# Nanobody substitutions against a bacterial KTSC domain-containing protein

A phenylalanine in a loop marks this site on a bacterial KTSC domain-containing protein, where a strand and a helical surface also face the binder, a 117-residue nanobody. Every structure and binding effect described here is a computational prediction, not a measurement.

Target sequence: MTLFKKIPVTFADKDYEIRVLYDDASIHVIAFLNNHPANGYRYQIKIPTEFDVERVLGTDVVEELVEMSKNDIIEKRWENLLKVMHENKQRK

Starting nanobody: QVQLQESGGGLVQAGGSLRLSCAASGSDISRYEVGWYRQAPGKQRELVAVIILKTPFYADSVKGRFTISRDNAKNTVYLQMDSLRPEDTAVYYCNAIDRVGDGDEYWGQGTQVTVSS

This is the structural model for those sequences.
Amino acid sequence: MTLFKKIPVTFADKDYEIRVLYDDASIHVIAFLNNHPANGYRYQIKIPTEFDVERVLGTDVVEELVEMSKNDIIEKRWENLLKVMHENKQRK
Amino acid sequence: QVQLQESGGGLVQAGGSLRLSCAASGSDISRYEVGWYRQAPGKQRELVAVIILKTPFYADSVKGRFTISRDNAKNTVYLQMDSLRPEDTAVYYCNAIDRVGDGDEYWGQGTQVTVSS
Repeated sequence: MTLFKKIPVTFADKDYEIRVLYDDASIHVIAFLNNHPANGYRYQIKIPTEFDVERVLGTDVVEELVEMSKNDIIEKRWENLLKVMHENKQRK
Repeated sequence: QVQLQESGGGLVQAGGSLRLSCAASGSDISRYEVGWYRQAPGKQRELVAVIILKTPFYADSVKGRFTISRDNAKNTVYLQMDSLRPEDTAVYYCNAIDRVGDGDEYWGQGTQVTVSS
């Protein structure tokens, strides 16, 4: 996959980075913290074989997905998921 | 997990119009990349249109004649087909691909469109 864009997001004293990656068949938007995936949700777009990916990259679709990923960070959705998973492991 | 049900197909004269509906149940349609495909007898299934978030994309053969749109309140995606031609005769299928997770793909059962001369 090819890196299209990196978008830094600082929130609650943490420096996240949203990365937009693509190939001929798909676009992916993934949030990172300290070079590791920080978002349990990843967004993807499948590109129909009839279209070049540049046709989709040239629209507002990528910006909309980046904004969704940024909102996930701000709403603490990833941190809440990790807390629930940790609590489930520690239940006994 | 989403179930898709197409409707609105039928017989129409060339130059006429039809509006196809793809009604979703079991999940919000807004979560999905939604497209219309068609398959004529003896031919491969081909893309007609796809809507990604709020942005539509069309196959060259239907551009300017067909319009895809989404109504999230009705949990439905539409294909408005204008200036219909006999070559548009096919079974039209709704397709949904999950934007989140593993990109699971779902298909409707299809609706027949027949354009007579």

Numbering is sequential along each chain, not by an antibody scheme. The binder's CDR3 runs along the target's strand at Y43 to K46, while CDR2 reaches from the target's loop residue F51 to its helical residues V61, E64 and L65. Each design is compared with the baseline, the best design up to that point.

## L53W+G101Y

The binder's L53, in CDR2, rests against target E64 and L65, and its G101, in CDR3, makes a backbone hydrogen bond to target Q44. With L53W+G101Y, the binder is expected to bind much less tightly. No reliable complex emerges. Tryptophan may crowd the helix, or the loop may need glycine's flexibility; the pair does not separate these explanations.

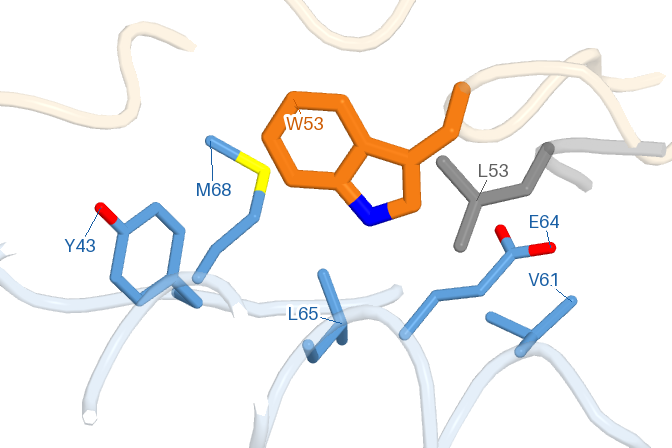
L53W near target Y43, V61, E64, L65 and M68, with the old side chain gray, the new one orange and target residues blue. Each close-up shows one of several predicted models, with close polar atoms joined by dashes; the text counts only contacts that most of the models share.

## T55D+G103P

Binder T55, in CDR2, contacts target T59 and V61, while G103, in CDR3, only grazes target Q44 and K46. If T55D+G103P were made, binding would probably be severely compromised. The binder's placement becomes uncertain. Aspartate puts a charge beside a valine and near the target's acidic D60, and proline restricts the backbone, so either could be responsible.

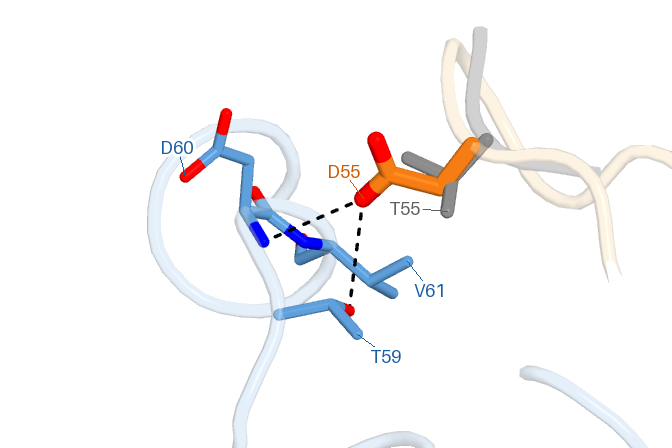
T55D beside target T59, D60 and V61.

## K54S+D98E

Binder K54, in CDR2, lies along target E64 and forms a salt bridge with it; D98, in CDR3, brushes target Q44. Were the binder to take on K54S+D98E, the predicted result would be an improvement in binding, and both enter the baseline. S54 hydrogen-bonds to E64, E98 stays peripheral, and binder Y58 loses its backbone bond to target R55. A short hydroxyl side chain may engage the glutamate at less cost than a flexible lysine, though neither substitution is isolated.

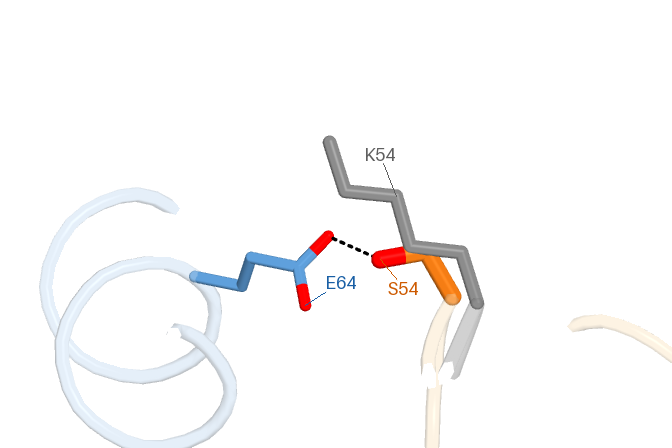
K54S beside target E64.

## S54R+I97A

Binder S54 holds the hydrogen bond to target E64, and I97, in CDR3, leans on target K46. S54R+I97A: a worse binder by prediction, so the baseline stands. R54 forms a salt bridge with E64, but A97 has no lasting contact, and binder E33, in CDR1, loses its bond to the K46 backbone. Uncovering K46 may outweigh the salt bridge and several small gains nearby.

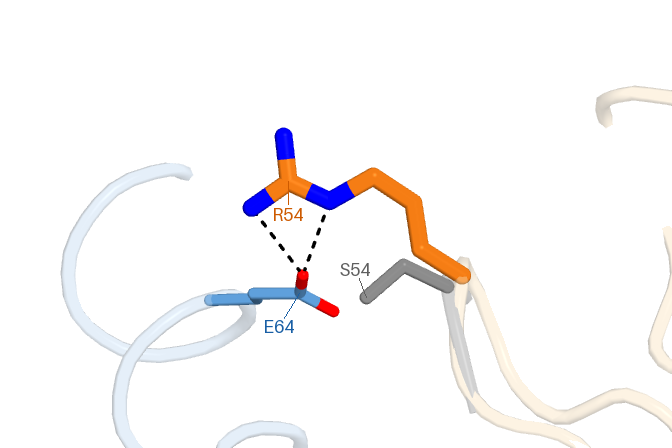
S54R beside target E64.

## D102E

Binder D102, in CDR3, is only in glancing contact with target Q44. What D102E does to predicted binding is essentially nothing, and it is not kept. E102 skims Q44 and K46, suggesting that the extra methylene finds little to hold.

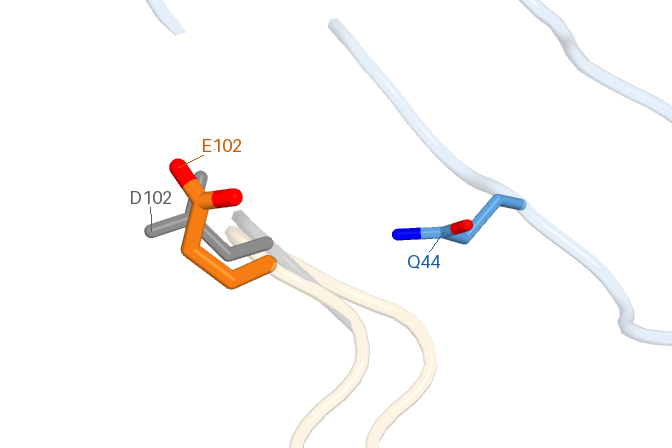
D102E near target Q44.

## S54G

This substitution removes the binder hydroxyl that bonds to target E64. Under S54G, predicted affinity goes down sharply. No dependable binding arrangement remains. Since nothing else changes, the serine itself matters, probably through its hydrogen bond or by keeping CDR2 less flexible than glycine does.

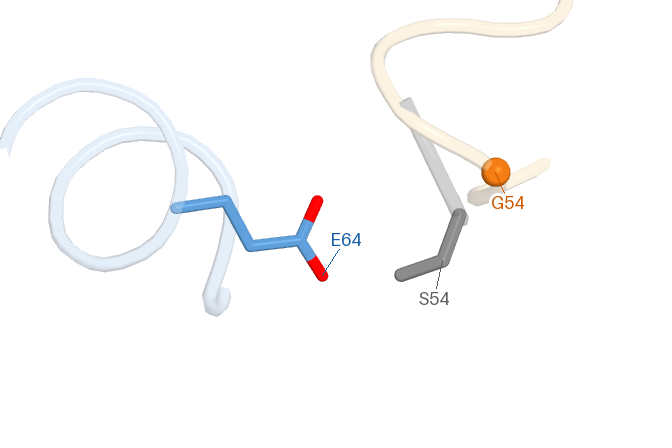
S54G beside target E64.

## F57Y+Y58L

In CDR2, binder F57 nestles among target F51, R55, V56 and T59, while Y58 just reaches F51. With F57Y+Y58L, the binder is expected to bind far less tightly. Its position on the target is unresolved. The largely nonpolar pocket may have no room or partner for a hydroxyl, although losing the neighboring ring could also contribute.

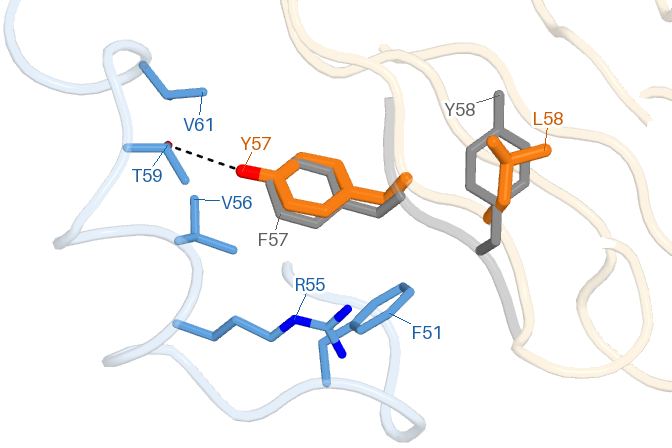
F57Y+Y58L with target F51, R55, V56, T59 and V61.

## V50E+S54N

Binder V50, in CDR2, lightly touches target P48 and F51, and S54 bonds to target E64. If V50E+S54N were made, binding would probably be badly compromised. No trustworthy complex results. A carboxylate suits neither proline nor phenylalanine and would approach the target's own E50; asparagine might also miss the serine's bonding geometry.

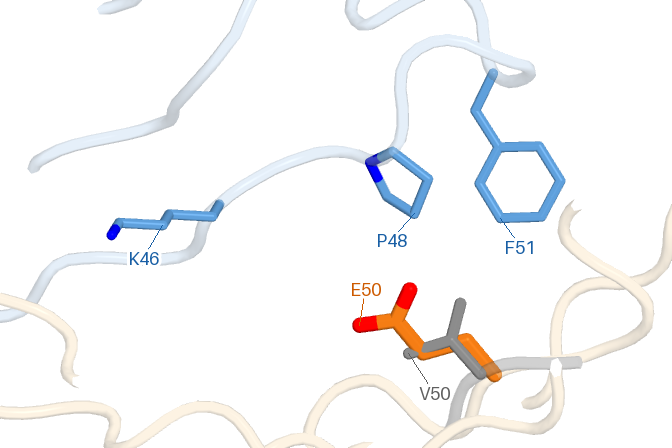
V50E near target K46, P48 and F51.

## V50L

Binder V50 sits at the edge of its reach to target P48 and F51. Were the binder to take on V50L, the result would be no appreciable change in predicted binding, and the baseline keeps valine. Leucine settles against both residues, while target V61 exchanges contact with binder L53 for T55 and F57. The closer fit apparently brings no net gain.

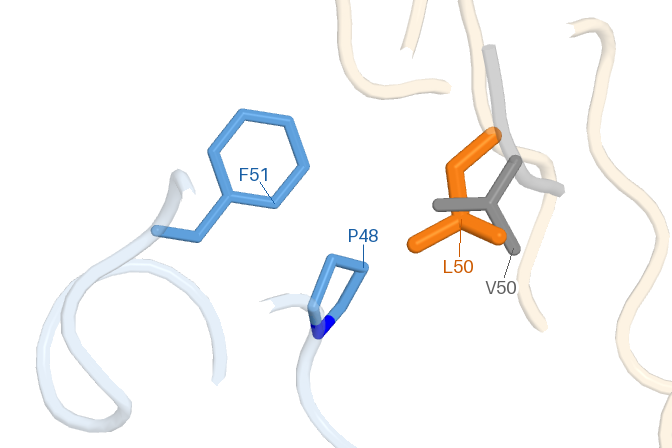
V50L beside target P48 and F51.

## I97R+D102E

Binder I97 rests on target K46, and D102 grazes target Q44. I97R+D102E: a better binder by prediction, and the new baseline. R97 still lies against K46 despite their like charges, E102 remains marginal, and binder E33 loses its bond to the K46 backbone. D102E alone is neutral, which points to arginine or the combination, but the contacts do not explain the gain.

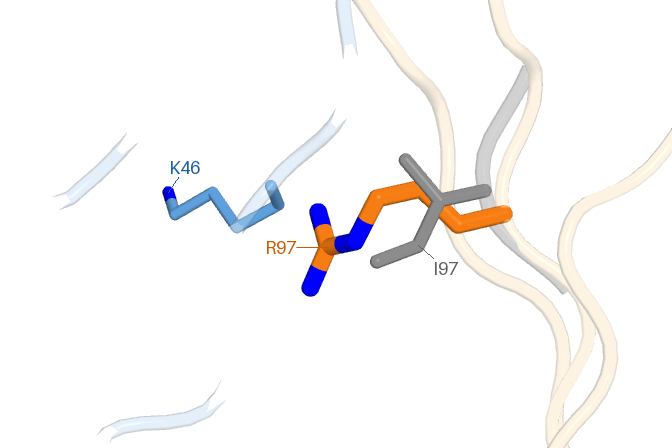
I97R beside target K46.

## F57W+R99K

Binder F57 occupies the pocket of target F51, R55, V56 and T59. R99, in CDR3, pairs backbone to backbone with target Q44 and contacts I45. What F57W+R99K does to predicted binding is reduce it drastically. The complex is no longer well defined. As with tyrosine, a larger side chain at 57 may overfill the pocket, but the lysine's share is unknown.

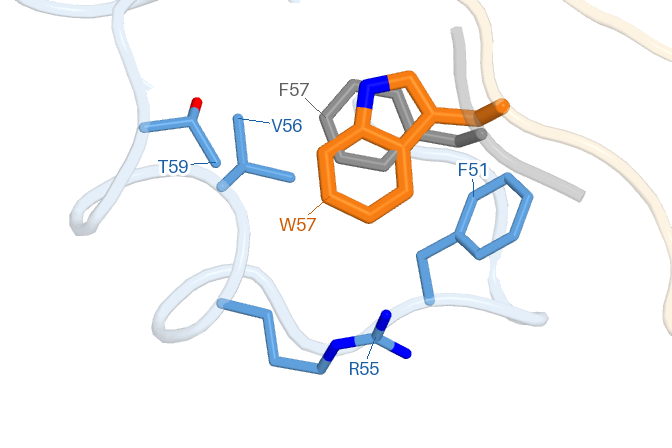
F57W among target F51, R55, V56 and T59.

## R99M

Binder R99 bonds to target Q44 through its backbone and lays its side chain on target I45. Under R99M, predicted affinity goes up, and methionine joins the baseline. M99 preserves both contacts, binder R31 in CDR1 gains a hydrogen bond to target Y43, and binder E33 recovers its bond to the K46 backbone. An uncharged, nonpolar chain probably suits the surface around I45 better than arginine does.

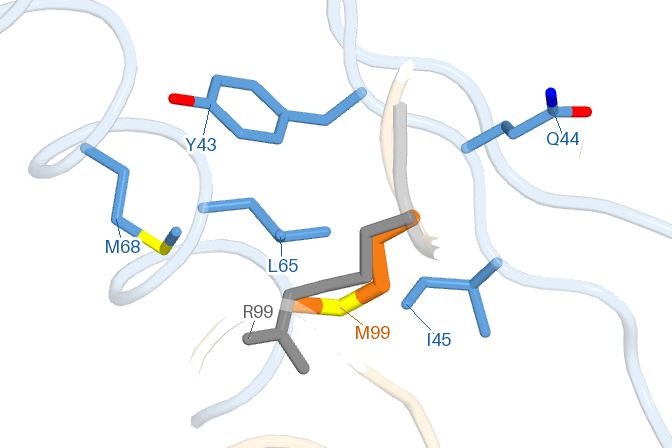
R99M with target Y43, Q44, I45, L65 and M68.

## R97V+M99Q

Binder R97 contacts target K46, while M99 meets target Q44 and I45. With R97V+M99Q, the binder is expected to bind less tightly, so neither is retained. Both new residues keep those contacts, but binder R31 loses its bond to target Y43 and binder E33 slips off I45. A polar amide may suit I45 less well than methionine, or valine may cover K46 less fully.

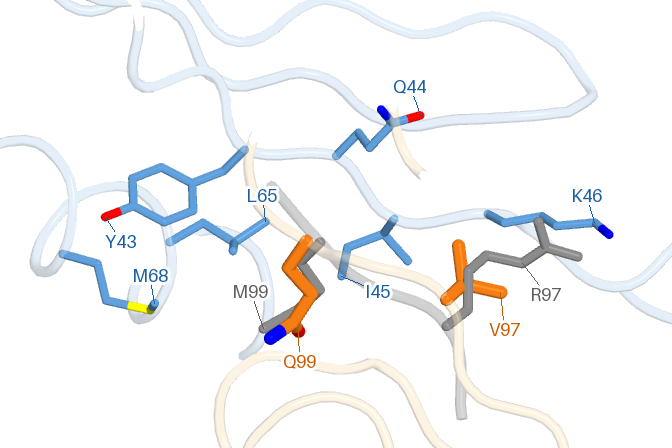
R97V+M99Q with target Y43, Q44, I45, K46, L65 and M68.

## V50L with M99 in place

Binder V50 still makes only faint contact with target P48 and F51. If V50L were made here, binding would probably be untouched, and the baseline again stays. L50 meets P48, while the binder's framework residue L47 loses contact with target E50. The gain and loss may cancel.

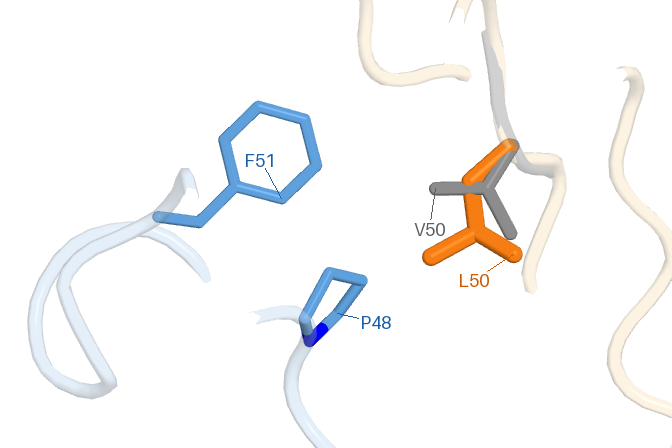
V50L near target P48 and F51.

## V50L+R97I

Binder V50 skims target P48 and F51, and R97 lies against target K46. Were the binder to take on V50L+R97I, the predicted result would be an improvement in binding, and the pair becomes the baseline. L50 contacts P48, I97 covers K46, and binder G103 gains a backbone bond to K46, though R31 loses its bond to target Y43. V50L alone is neutral, implicating isoleucine or the pairing. Since the earlier move to arginine also accompanies a gain, the preference at 97 seems to depend on its surroundings.

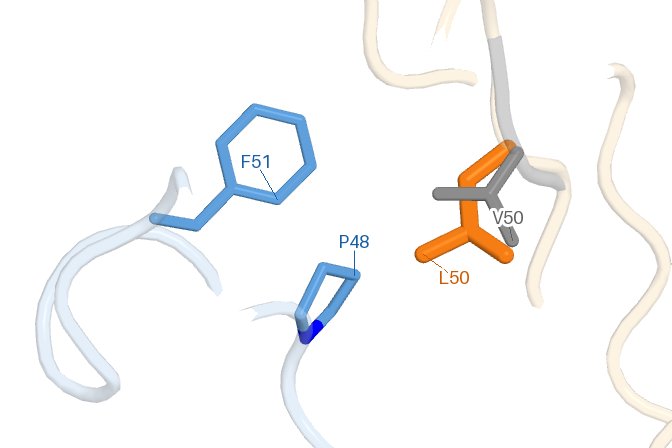
V50L beside target P48 and F51.

## D28P+V100I

Binder D28, in CDR1, has no persistent target contact, and V100, in CDR3, rests on target Y43. D28P+V100I: no real change in predicted binding, and neither is carried forward. P28 stays out of the interface and I100 keeps the Y43 contact, which either branched side chain seems able to supply.

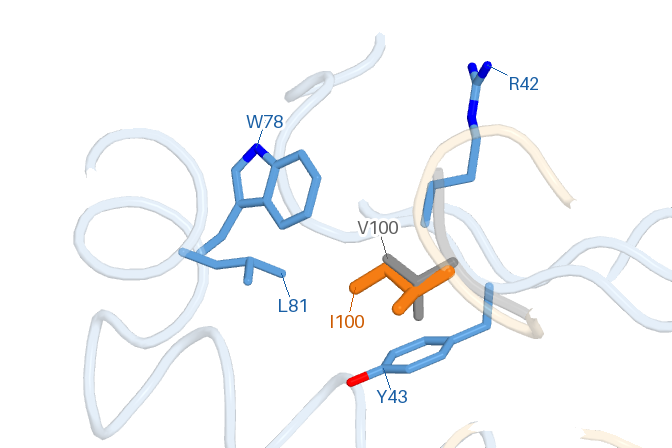
V100I with target R42, Y43, W78 and L81.

## E33P+S54K

Binder E33 touches target I45 and K46 and hydrogen-bonds to the K46 backbone, while S54 bonds to target E64. What E33P+S54K does to predicted binding is reduce it, leaving the baseline unchanged. P33 hardly reaches I45, although K54 lies against E64 and makes a backbone hydrogen bond with it. Binder I97 loses K46, G101 loses its bond to Q44, and F57 loses R55. Proline may loosen the hold on the strand, but lysine could share the cost.

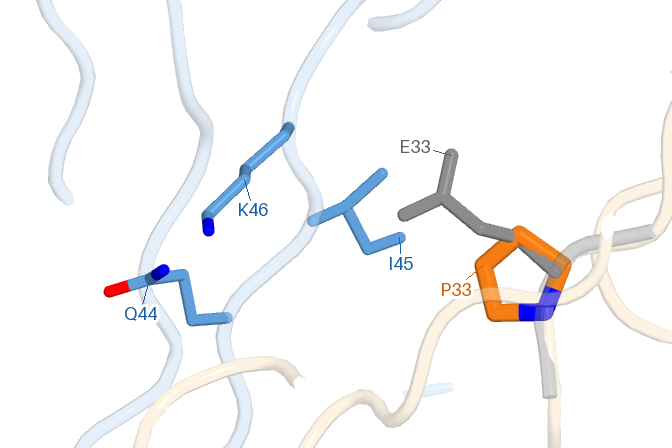
E33P beside target Q44, I45 and K46.

## What the predictions favor

The best design overall comes from the V50L+R97I step. It carries V50L+K54S+D98E+R99M+D102E relative to the start and is predicted to bind far better, with a well-defined interface.

Final nanobody: QVQLQESGGGLVQAGGSLRLSCAASGSDISRYEVGWYRQAPGKQRELVALIILSTPFYADSVKGRFTISRDNAKNTVYLQMDSLRPEDTAVYYCNAIEMVGEGDEYWGQGTQVTVSS

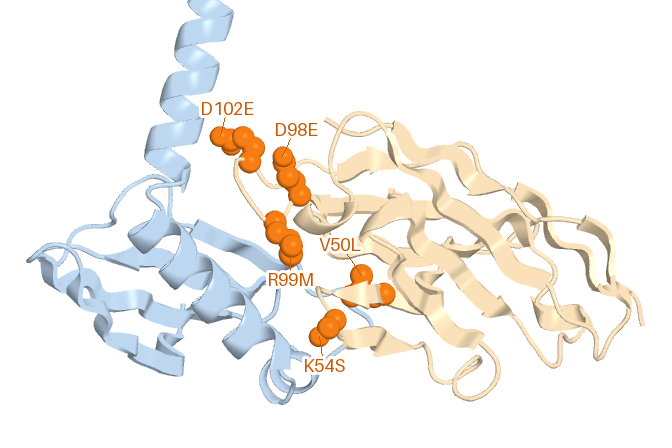
The whole final complex, with the target pale blue, the binder pale orange and side chains that differ from the start as orange spheres.

Along the target's strand, the predictions favor backbone hydrogen bonds from binder positions 99 and 101 to Q44 and from 103 to K46, supported by binder E33. Nonpolar side chains complete the fit: methionine at 99 on target I45, valine or isoleucine at 100 on Y43, and a substantial residue such as isoleucine at 97 on K46.

Across the target's loop and helices, they favor binder L47 and valine or leucine at 50 near P48 and F51, with F57 in the adjoining pocket. Binder I52, L53 and T55 cover the surface from target T59 to M68, and serine at 54 engages E64.

Glycine at binder position 54 is the clearest thing to avoid. Larger aromatics at 53 or 57, acids at 50 or 55, small residues at 97, proline at 33 and replacements for the glycines at 101 and 103 also appear in designs predicted to bind worse, though always alongside another substitution.